Mutational analysis of a minibinder designed against cyclin-B3

The target is G2/mitotic-specific cyclin-B3 from Neoptera, possibly a single domain of the protein. Its binding site spans several helices and adjoining loops, and mixes hydrophobic with polar and charged side chains.

Target sequence: MEINLLKVCDFDLGIPLSYRFLRRYARCAKVTMPVLTLARYILEYSLMDYATVSILDSKLAAASLYLALQMKKIGGWNETLQFYSGYRLEHIMSTVHLLNNGLHRKPREQLSTVRNKYSHKIFFEVAKTPLITNELLKP

Starting binder, 88 residues: DEDDISSRREERRLAFKLFKRIAYLLYNPLDYPAKKGKISKDSRKSRLSEFFREVREIASRFPGNNPEDVQDSALRIYDKILKKIKSQ

Predicted starting complex, target first:
């Protein structure tokens, strides 16, 4: 029996839905490329975390963007982001904490490739952005 | 047991979602600095073929209900494939 990999996948290997939401939110809120890139790093890092597989893609994207805004000390979850995402900050905060905990966790050696990728200048070195504690995350 | 079968089916569904995410990350054309923006289509298909071959092996011996085992398996496959790419 011949196994067709496309049939085994039974899916489109396009961009994950969470990344499509992230790009949309960033575009609508006119987020700068370094901030979007940091949010993408957080999202890609979280995609390899089994704890996130049951979280809605839109919520995962929103939480990634909010955490990026806070880590860059640019701002919070404003009315524009609330409007385009459909989330109030309280609705995504538990997901934000989960993502931030993942960034603080002792690095698995296998995740060094993602960190090295986002440490390059082509990605604005966003993986080098200082971490922020959950206690310092502002409404 | 019906509950056991349902639980294992849900566990496999969630594990497969994680593996699909890993497949996307391996297929991502931005994994390497762009050299005229090209990783060949054949190279991408080769990565996917190797990844799903590993997934099929794990699926036949799924490590149980432990999320940590699913996590470790996904990362081991990811790292194994990337190390082969880097060594070329």
């Amino acid at each position: 029996m011949e196994i067709n990999l496309l049939k085994v996948c039974d899916f489109d290997l396009g961009i994950p839905l969470s990344y499509r939401f992230l790009r949309r939110y960033a575009r609508c809120a006119k987020v700068t490329m370094p901030v979007l890139t940091l949010a993408r790093y957080i999202l890609e890092y979280s995609l390899m975390d089994y704890a996130t597989v049951s979280i809605l893609d839109s919520k995962l994207a929103a939480a990634s963007l909010y955490l990026a805004l806070q880590m860059k000390k640019i701002g919070g979850w404003n009315e524009t982001l609330q409007f385009y995402s459909g989330y109030r900050l309280e609705h995504i905060m538990s997901t934000v904490h989960l993502l931030n905990n993942g960034l603080h966790r002792k690095p698995r050696e296998q995740l060094s490739t993602v960190r090295n990728k986002y440490s390059h200048k082509i990605f604005f070195e966003v993986a080098k952005t200082p971490l922020i504690t959950n206690e310092l995350l502002k409404p | 047991d019906e509950d056991d079968i349902s639980s294992r089916r849900e566990e496999r569904r969630l594990a497969f979602k994680l593996f699909k995410r890993i497949a996307y990350l391996l297929y991502n054309p931005l994994d390497y600095p762009a050299k005229k923006g090209k990783i060949s289509k054949d190279s991408r298909k080769s990565r996917l073929s190797e990844f799903f071959r590993e997934v099929r092996e794990i699926a036949s011996r799924f490590p149980g209900n432990n999320p940590e085992d699913v996590q470790d398996s996904a990362l081991r496959i990811y790292d194994k494939i990337l190390k082969k790419i880097k060594s070329q």

Every structure and binding outcome described here is computed rather than measured. The binder meets the target mainly through its first and third helices. Each candidate carries binder mutations made on the incumbent, the best design so far, and is compared with it.

Candidate 1 carries Y32F, at a loop tyrosine with no consistent target contact. Predicted affinity is essentially unchanged, and the starting design remains the incumbent. The phenylalanine reaches target Met33 and Arg40, apparently to little effect.

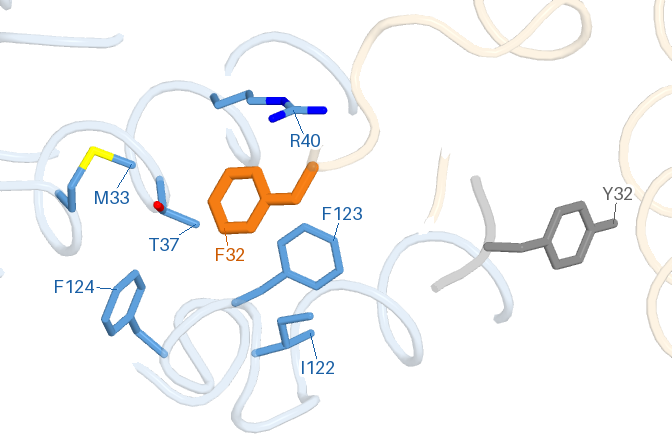
Y32F is shown near target Met33 and Arg40, with the old binder overlaid on the new pose, the old side chain gray, the new one orange and target residues blue. These views use one predicted model apiece and draw its polar contacts as dashes; the text counts only contacts that most of the models share.

Candidate 2 introduces L18F in helix 1, where the leucine lies against target Met48, Tyr50 and Val53. The modelled interaction gets stronger, making this the incumbent. Phe18 contacts target Met48, Asp49 and Tyr50, and the backbone of binder Ala15 gains a hydrogen bond to Tyr50. The larger ring probably fills this mostly hydrophobic patch more completely.

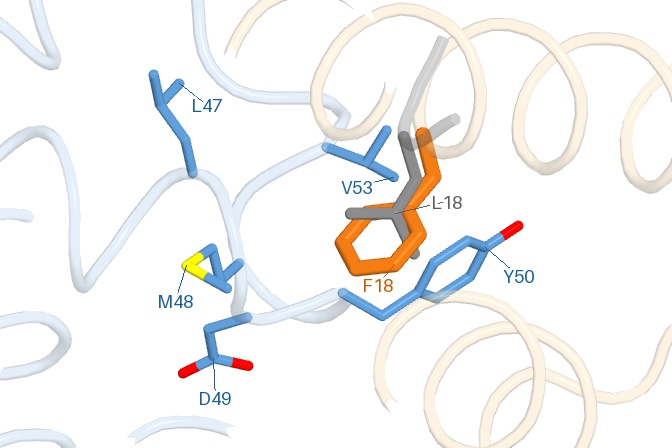
L18F is shown with target Met48, Asp49, Tyr50 and Val53.

Candidate 3 combines L14Q/F18W/K20H/L30S. Binder Leu14 touches target Val53, Phe18 occupies the Met48 patch, and Lys20 grazes Val8. Binder Leu30 contacts target Tyr19 and hydrogen-bonds through its backbone to Lys117. The set is predicted to impair binding and is dropped. Gln14 keeps its contact, Trp18 hydrogen-bonds to the target's Met48 backbone, and His20 reaches target Leu13. However, Ser30 has no stable partner, and binder Pro67 and Val70 leave target Tyr50. The lost packing may be responsible, but no single mutation can be blamed.

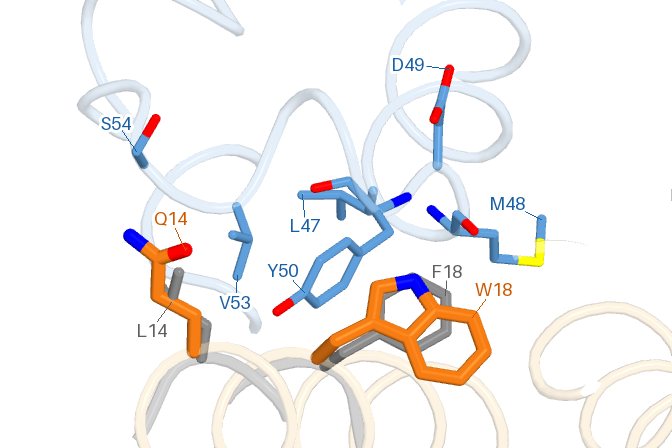
F18W and L14Q are shown with target Met48, Tyr50 and Val53.

In candidate 4, R21H replaces a helix 1 arginine that contacts target Leu47 and Val53 and hydrogen-bonds to Thr52 and the Leu47 backbone. Predicted affinity rises, and this design becomes the incumbent. His21 rests against target Pro16 and Leu47. The pose shifts, bringing binder Lys17 into a salt bridge with target Asp57 and binder Tyr24 into a hydrogen bond with target Glu44. The compact ring may allow a fit that outweighs the arginine's lost bonds.

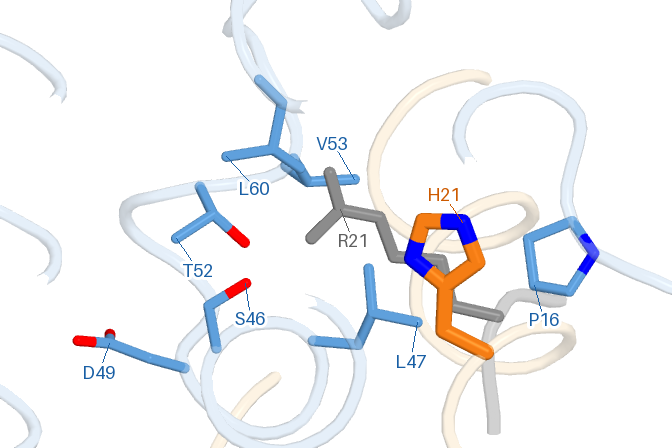
R21H is shown with target Pro16, Leu47, Thr52 and Val53.

Candidate 5 carries Y24W. This helix 1 tyrosine lies against target Gly14, Pro16 and Glu44, and hydrogen-bonds to Glu44. The mutation is computed to be unfavorable and is not kept. Tryptophan contacts target Ile15, Pro16, Glu44 and Leu47 but makes no hydrogen bond to the glutamate, and several hydrogen bonds elsewhere disappear. Extra bulk seems a poor substitute for the hydroxyl.

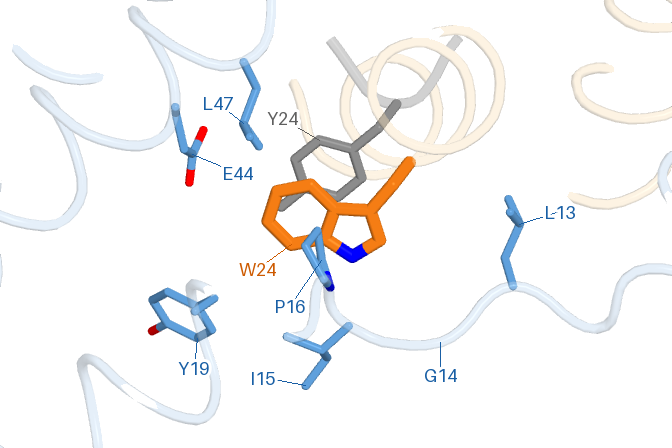
Y24W is shown with target Ile15, Pro16, Glu44 and Leu47.

Candidate 6 makes the reversion F18L, removing the ring that touches target Met48, Asp49 and Tyr50. Predicted affinity falls sharply, so Phe18 stays. Leucine resumes its original contacts, while binder His21 loses target Pro16 and binder Tyr24 loses target Glu44. The phenylalanine therefore appears to help position the rest of helix 1.

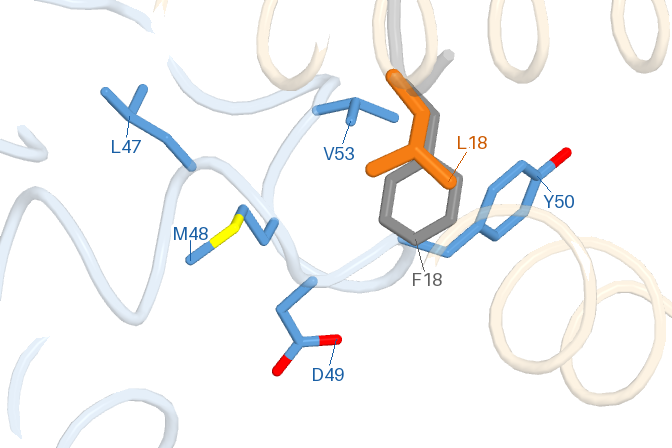
F18L is shown with target Met48, Asp49, Tyr50 and Val53.

Candidate 7 introduces A15L, at a helix 1 alanine that only brushes target Tyr50. The modelled interaction gets weaker, and the incumbent stands. Leucine makes no closer contact, and the hydrogen bonds from binder Tyr24 to target Glu44 and binder Asn28 to target Lys117 are lost. The local contacts do not explain these distant changes.

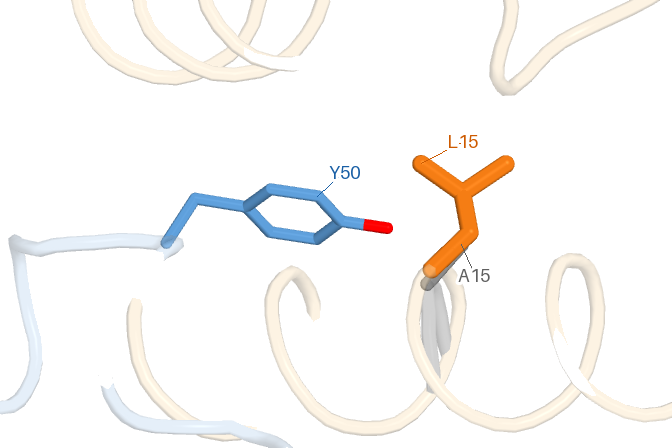
A15L is shown beside target Tyr50.

Candidate 8 combines A15L/A59I/P67A/Y78F. Binder Ala15 and Ala59 graze target Tyr50 and Met1, respectively, and Pro67 rests on Tyr50. Binder Tyr78, in helix 3, contacts target Met48 and Gln110 and hydrogen-bonds to Thr113 and the Gln110 backbone. The combination is computed to be unfavorable and is discarded. Leu15 and Ala67 keep similar contacts, Ile59 reaches target Leu5, and Phe78 touches Thr113 with neither hydrogen bond. The missing hydroxyl may contribute, but A15L alone already lowers predicted affinity.

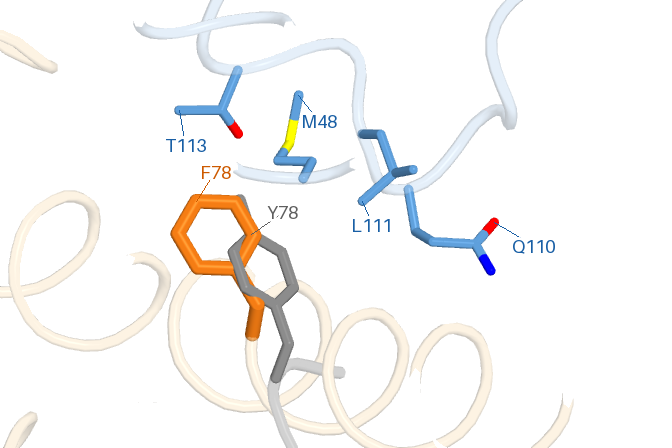
Y78F is shown with target Met48, Gln110 and Thr113.

In candidate 9, Q71A shortens a helix 3 glutamine that contacts target Tyr50 and Arg108 and hydrogen-bonds to the backbone of Met48 and Tyr50. Predicted affinity falls, and the glutamine is retained. Alanine keeps only the Tyr50 contact, suggesting that the amide helps anchor helix 3 to the target's main chain.

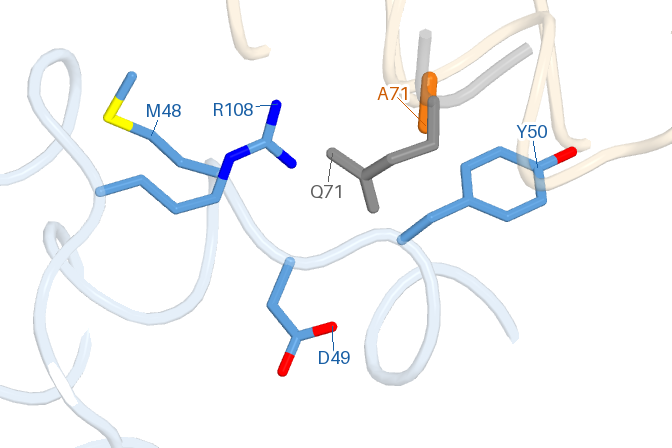
Q71A is shown with target Met48, Tyr50 and Arg108.

Candidate 10 carries N28S/S43Q/D72E/K83R. Binder Asn28 hydrogen-bonds to target Lys117, while the other three residues have no persistent target contact. The set is predicted to improve binding, and all four mutations pass into the new incumbent. Ser28 preserves the hydrogen bond, and the others still lack stable partners. The contacts neither explain the gain nor single out a mutation.

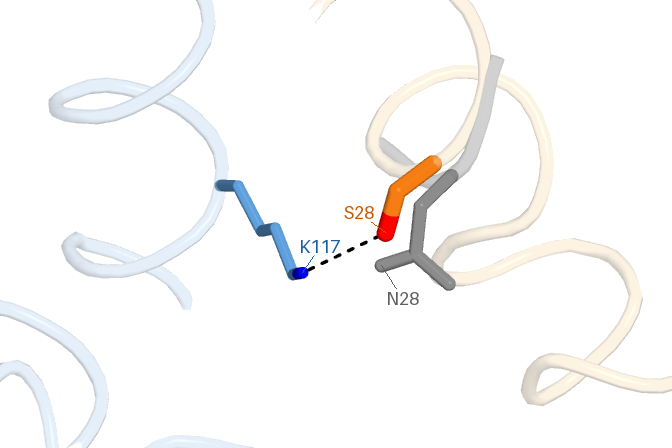
N28S is shown with target Lys117.

Candidate 11 introduces D79N in helix 3, where the aspartate touches and hydrogen-bonds to target Gln110. The modelled interaction gets much weaker, and the mutation is dropped. Asparagine stays against Gln110 without the bond, the pose shifts, and binder Pro29 and Pro33 lose target Lys117 and His120. With size nearly unchanged, the carboxylate's charge or its strength as an acceptor probably matters.

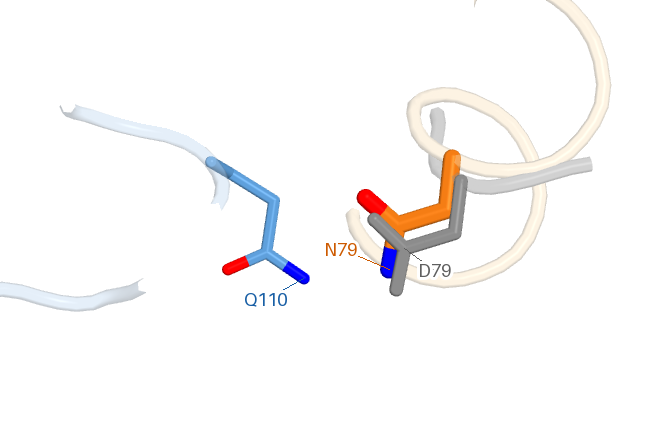
D79N is shown with target Gln110.

Candidate 12 applies Y24W to the current incumbent, whose tyrosine lies along target Gly14, Ile15 and Pro16 and hydrogen-bonds to Glu44. Predicted affinity falls steeply, and Tyr24 stays. Tryptophan again reaches target Leu47 without bonding to Glu44, and binder Leu75 loses target Met48 and Arg108. In both backgrounds, the larger ring seems to disturb helix 3 as well.

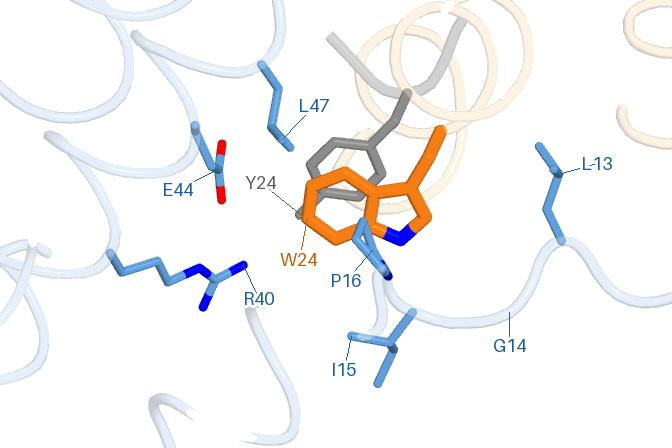
Y24W is shown with target Gly14, Pro16, Glu44 and Leu47.

Candidate 13 carries L75Q, at a helix 3 leucine set against target Met48, Arg108 and Gln110. This is computed to be strongly unfavorable and is not adopted. Glutamine makes only glancing contact with Gln110, the pose shifts, and the hydrogen bonds to target Glu44 and Lys117 disappear. A polar amide probably suits the methionine and the aliphatic stems of its neighbors poorly.

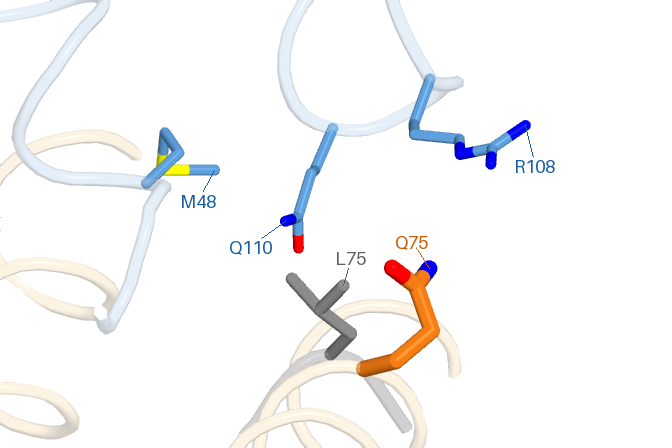
L75Q is shown with target Met48, Arg108 and Gln110.

In candidate 14, Q71F replaces the glutamine that bonds to the backbone of target Met48 and Tyr50. The mutation is predicted to impair binding severely, leaving the incumbent in place. Phenylalanine touches only Tyr50, and the pose moves. Like alanine, it lacks side-chain hydrogen-bonding groups, and its bulk may add a further penalty.

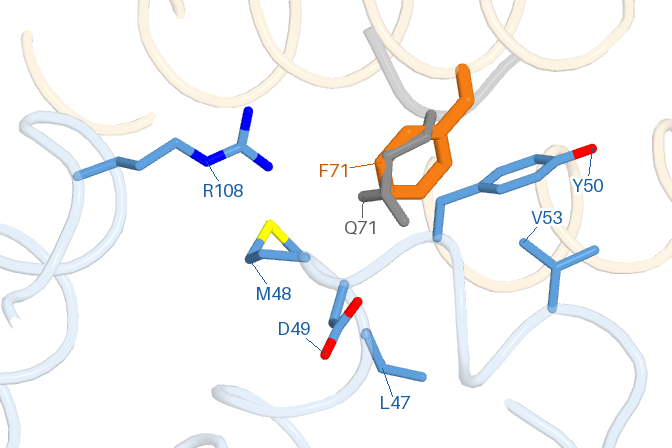
Q71F is shown with target Met48, Tyr50 and Arg108, with the old binder overlaid on the new pose.

Candidate 15 carries Y78F alone, removing the hydroxyl from the tyrosine that touches target Met48 and bonds to Thr113 and the Gln110 backbone. Predicted affinity falls markedly, so the tyrosine is kept. Phe78 contacts target Leu111 instead, and binder Gln71 and Leu75 lose interactions with target Met48. The hydroxyl likely holds both the ring and its helix in position.

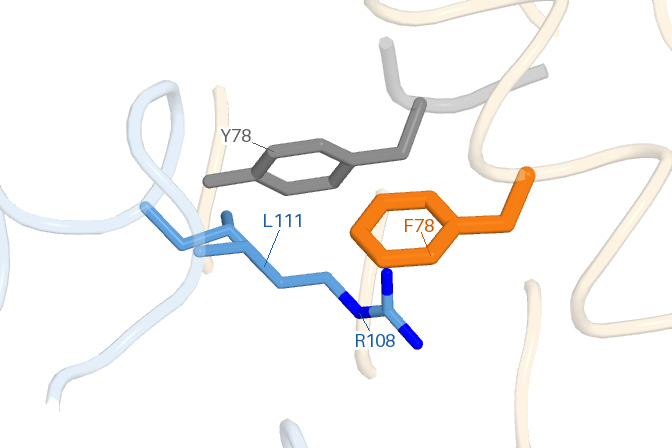
Y78F is shown with target Arg108 and Leu111, with the old binder overlaid on the new pose.

Candidate 16 introduces F52S in helix 2, at a phenylalanine with no lasting target contact in the incumbent. The modelled interaction becomes far weaker, and the mutation is discarded. Serine hydrogen-bonds to the backbone of target Cys9, but the pose shifts and binder Tyr32 and Pro33 lose target Lys117 and His120. Phe52 may support the binder's own fold, although the interface contacts cannot establish this.

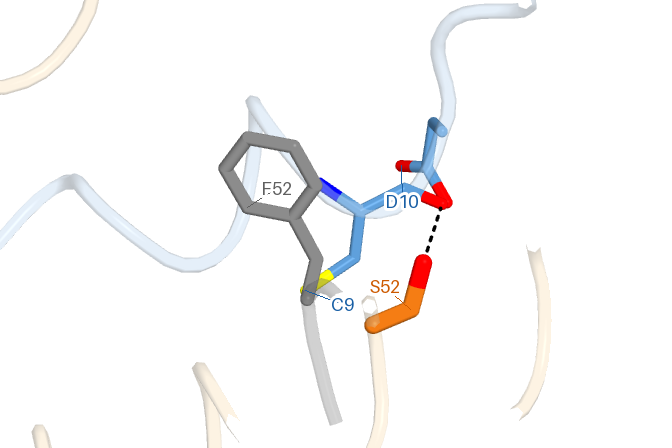
F52S is shown with target Cys9 and Asp10, with the old binder overlaid on the new pose.

Candidate 17 combines L14S/Y32F/P67T/Q71D. Binder Leu14 touches target Val53 and Ser54, and Tyr32 now contacts Lys117, Ile122 and Phe123. Binder Pro67 and Gln71 rest on target Tyr50, with Gln71 making its backbone bonds. The set is computed to be highly unfavorable and is dropped. Ser14 and Asp71 barely reach the target, Phe32 keeps only Phe123, and Thr67 remains on Tyr50. Losing the glutamine's bonds fits the other results at position 71, but the effects cannot be separated.

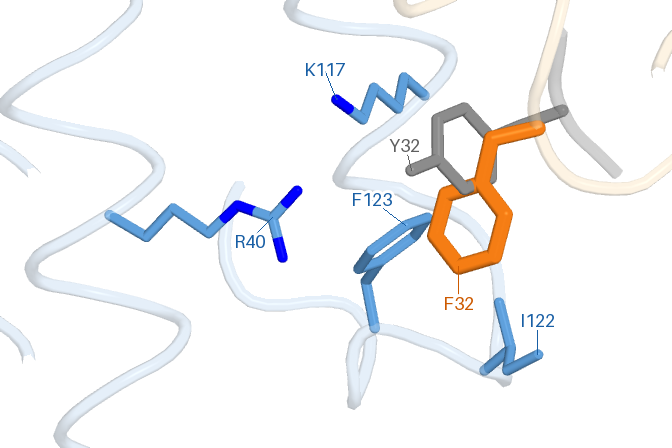
Y32F is shown with target Lys117, Ile122 and Phe123.

The best design is candidate 10, which differs from the start by L18F/R21H/N28S/S43Q/D72E/K83R. Its predicted binding is much stronger than that of the start, and its interface is modelled with confidence.

Final binder: DEDDISSRREERRLAFKFFKHIAYLLYSPLDYPAKKGKISKDQRKSRLSEFFREVREIASRFPGNNPEDVQESALRIYDKILRKIKSQ

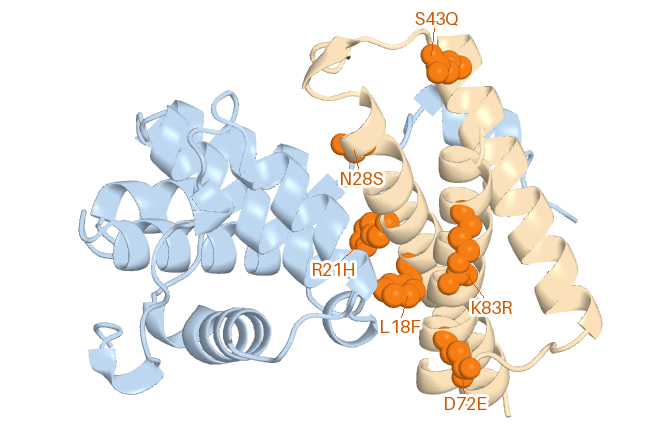
The final complex is shown with the target in pale blue, the binder in pale orange and the side chains that differ from the start as orange spheres.

Against this target, the predictions favor hydrophobic packing around Met48 and Tyr50, bordered by well-placed hydrogen bonds. In binder helix 1, they prefer phenylalanine to leucine at position 18, histidine to arginine at 21, and a tyrosine at 24 that can bond to target Glu44. In helix 3, they favor Gln71 for the target backbone at Met48 and Tyr50, hydrophobic Leu75 against Met48, the Tyr78 hydroxyl for Gln110 and Thr113, and the Asp79 carboxylate for Gln110. The final model also pairs binder Lys17 with target Asp57 and binder Ser28 with target Lys117, though neither position is varied alone. The predictions disfavor added bulk at binder positions 15 and 24, a polar amide at 75, serine in place of Phe52, and loss of the hydrogen bonds at 71, 78 and 79, even through seemingly conservative substitutions.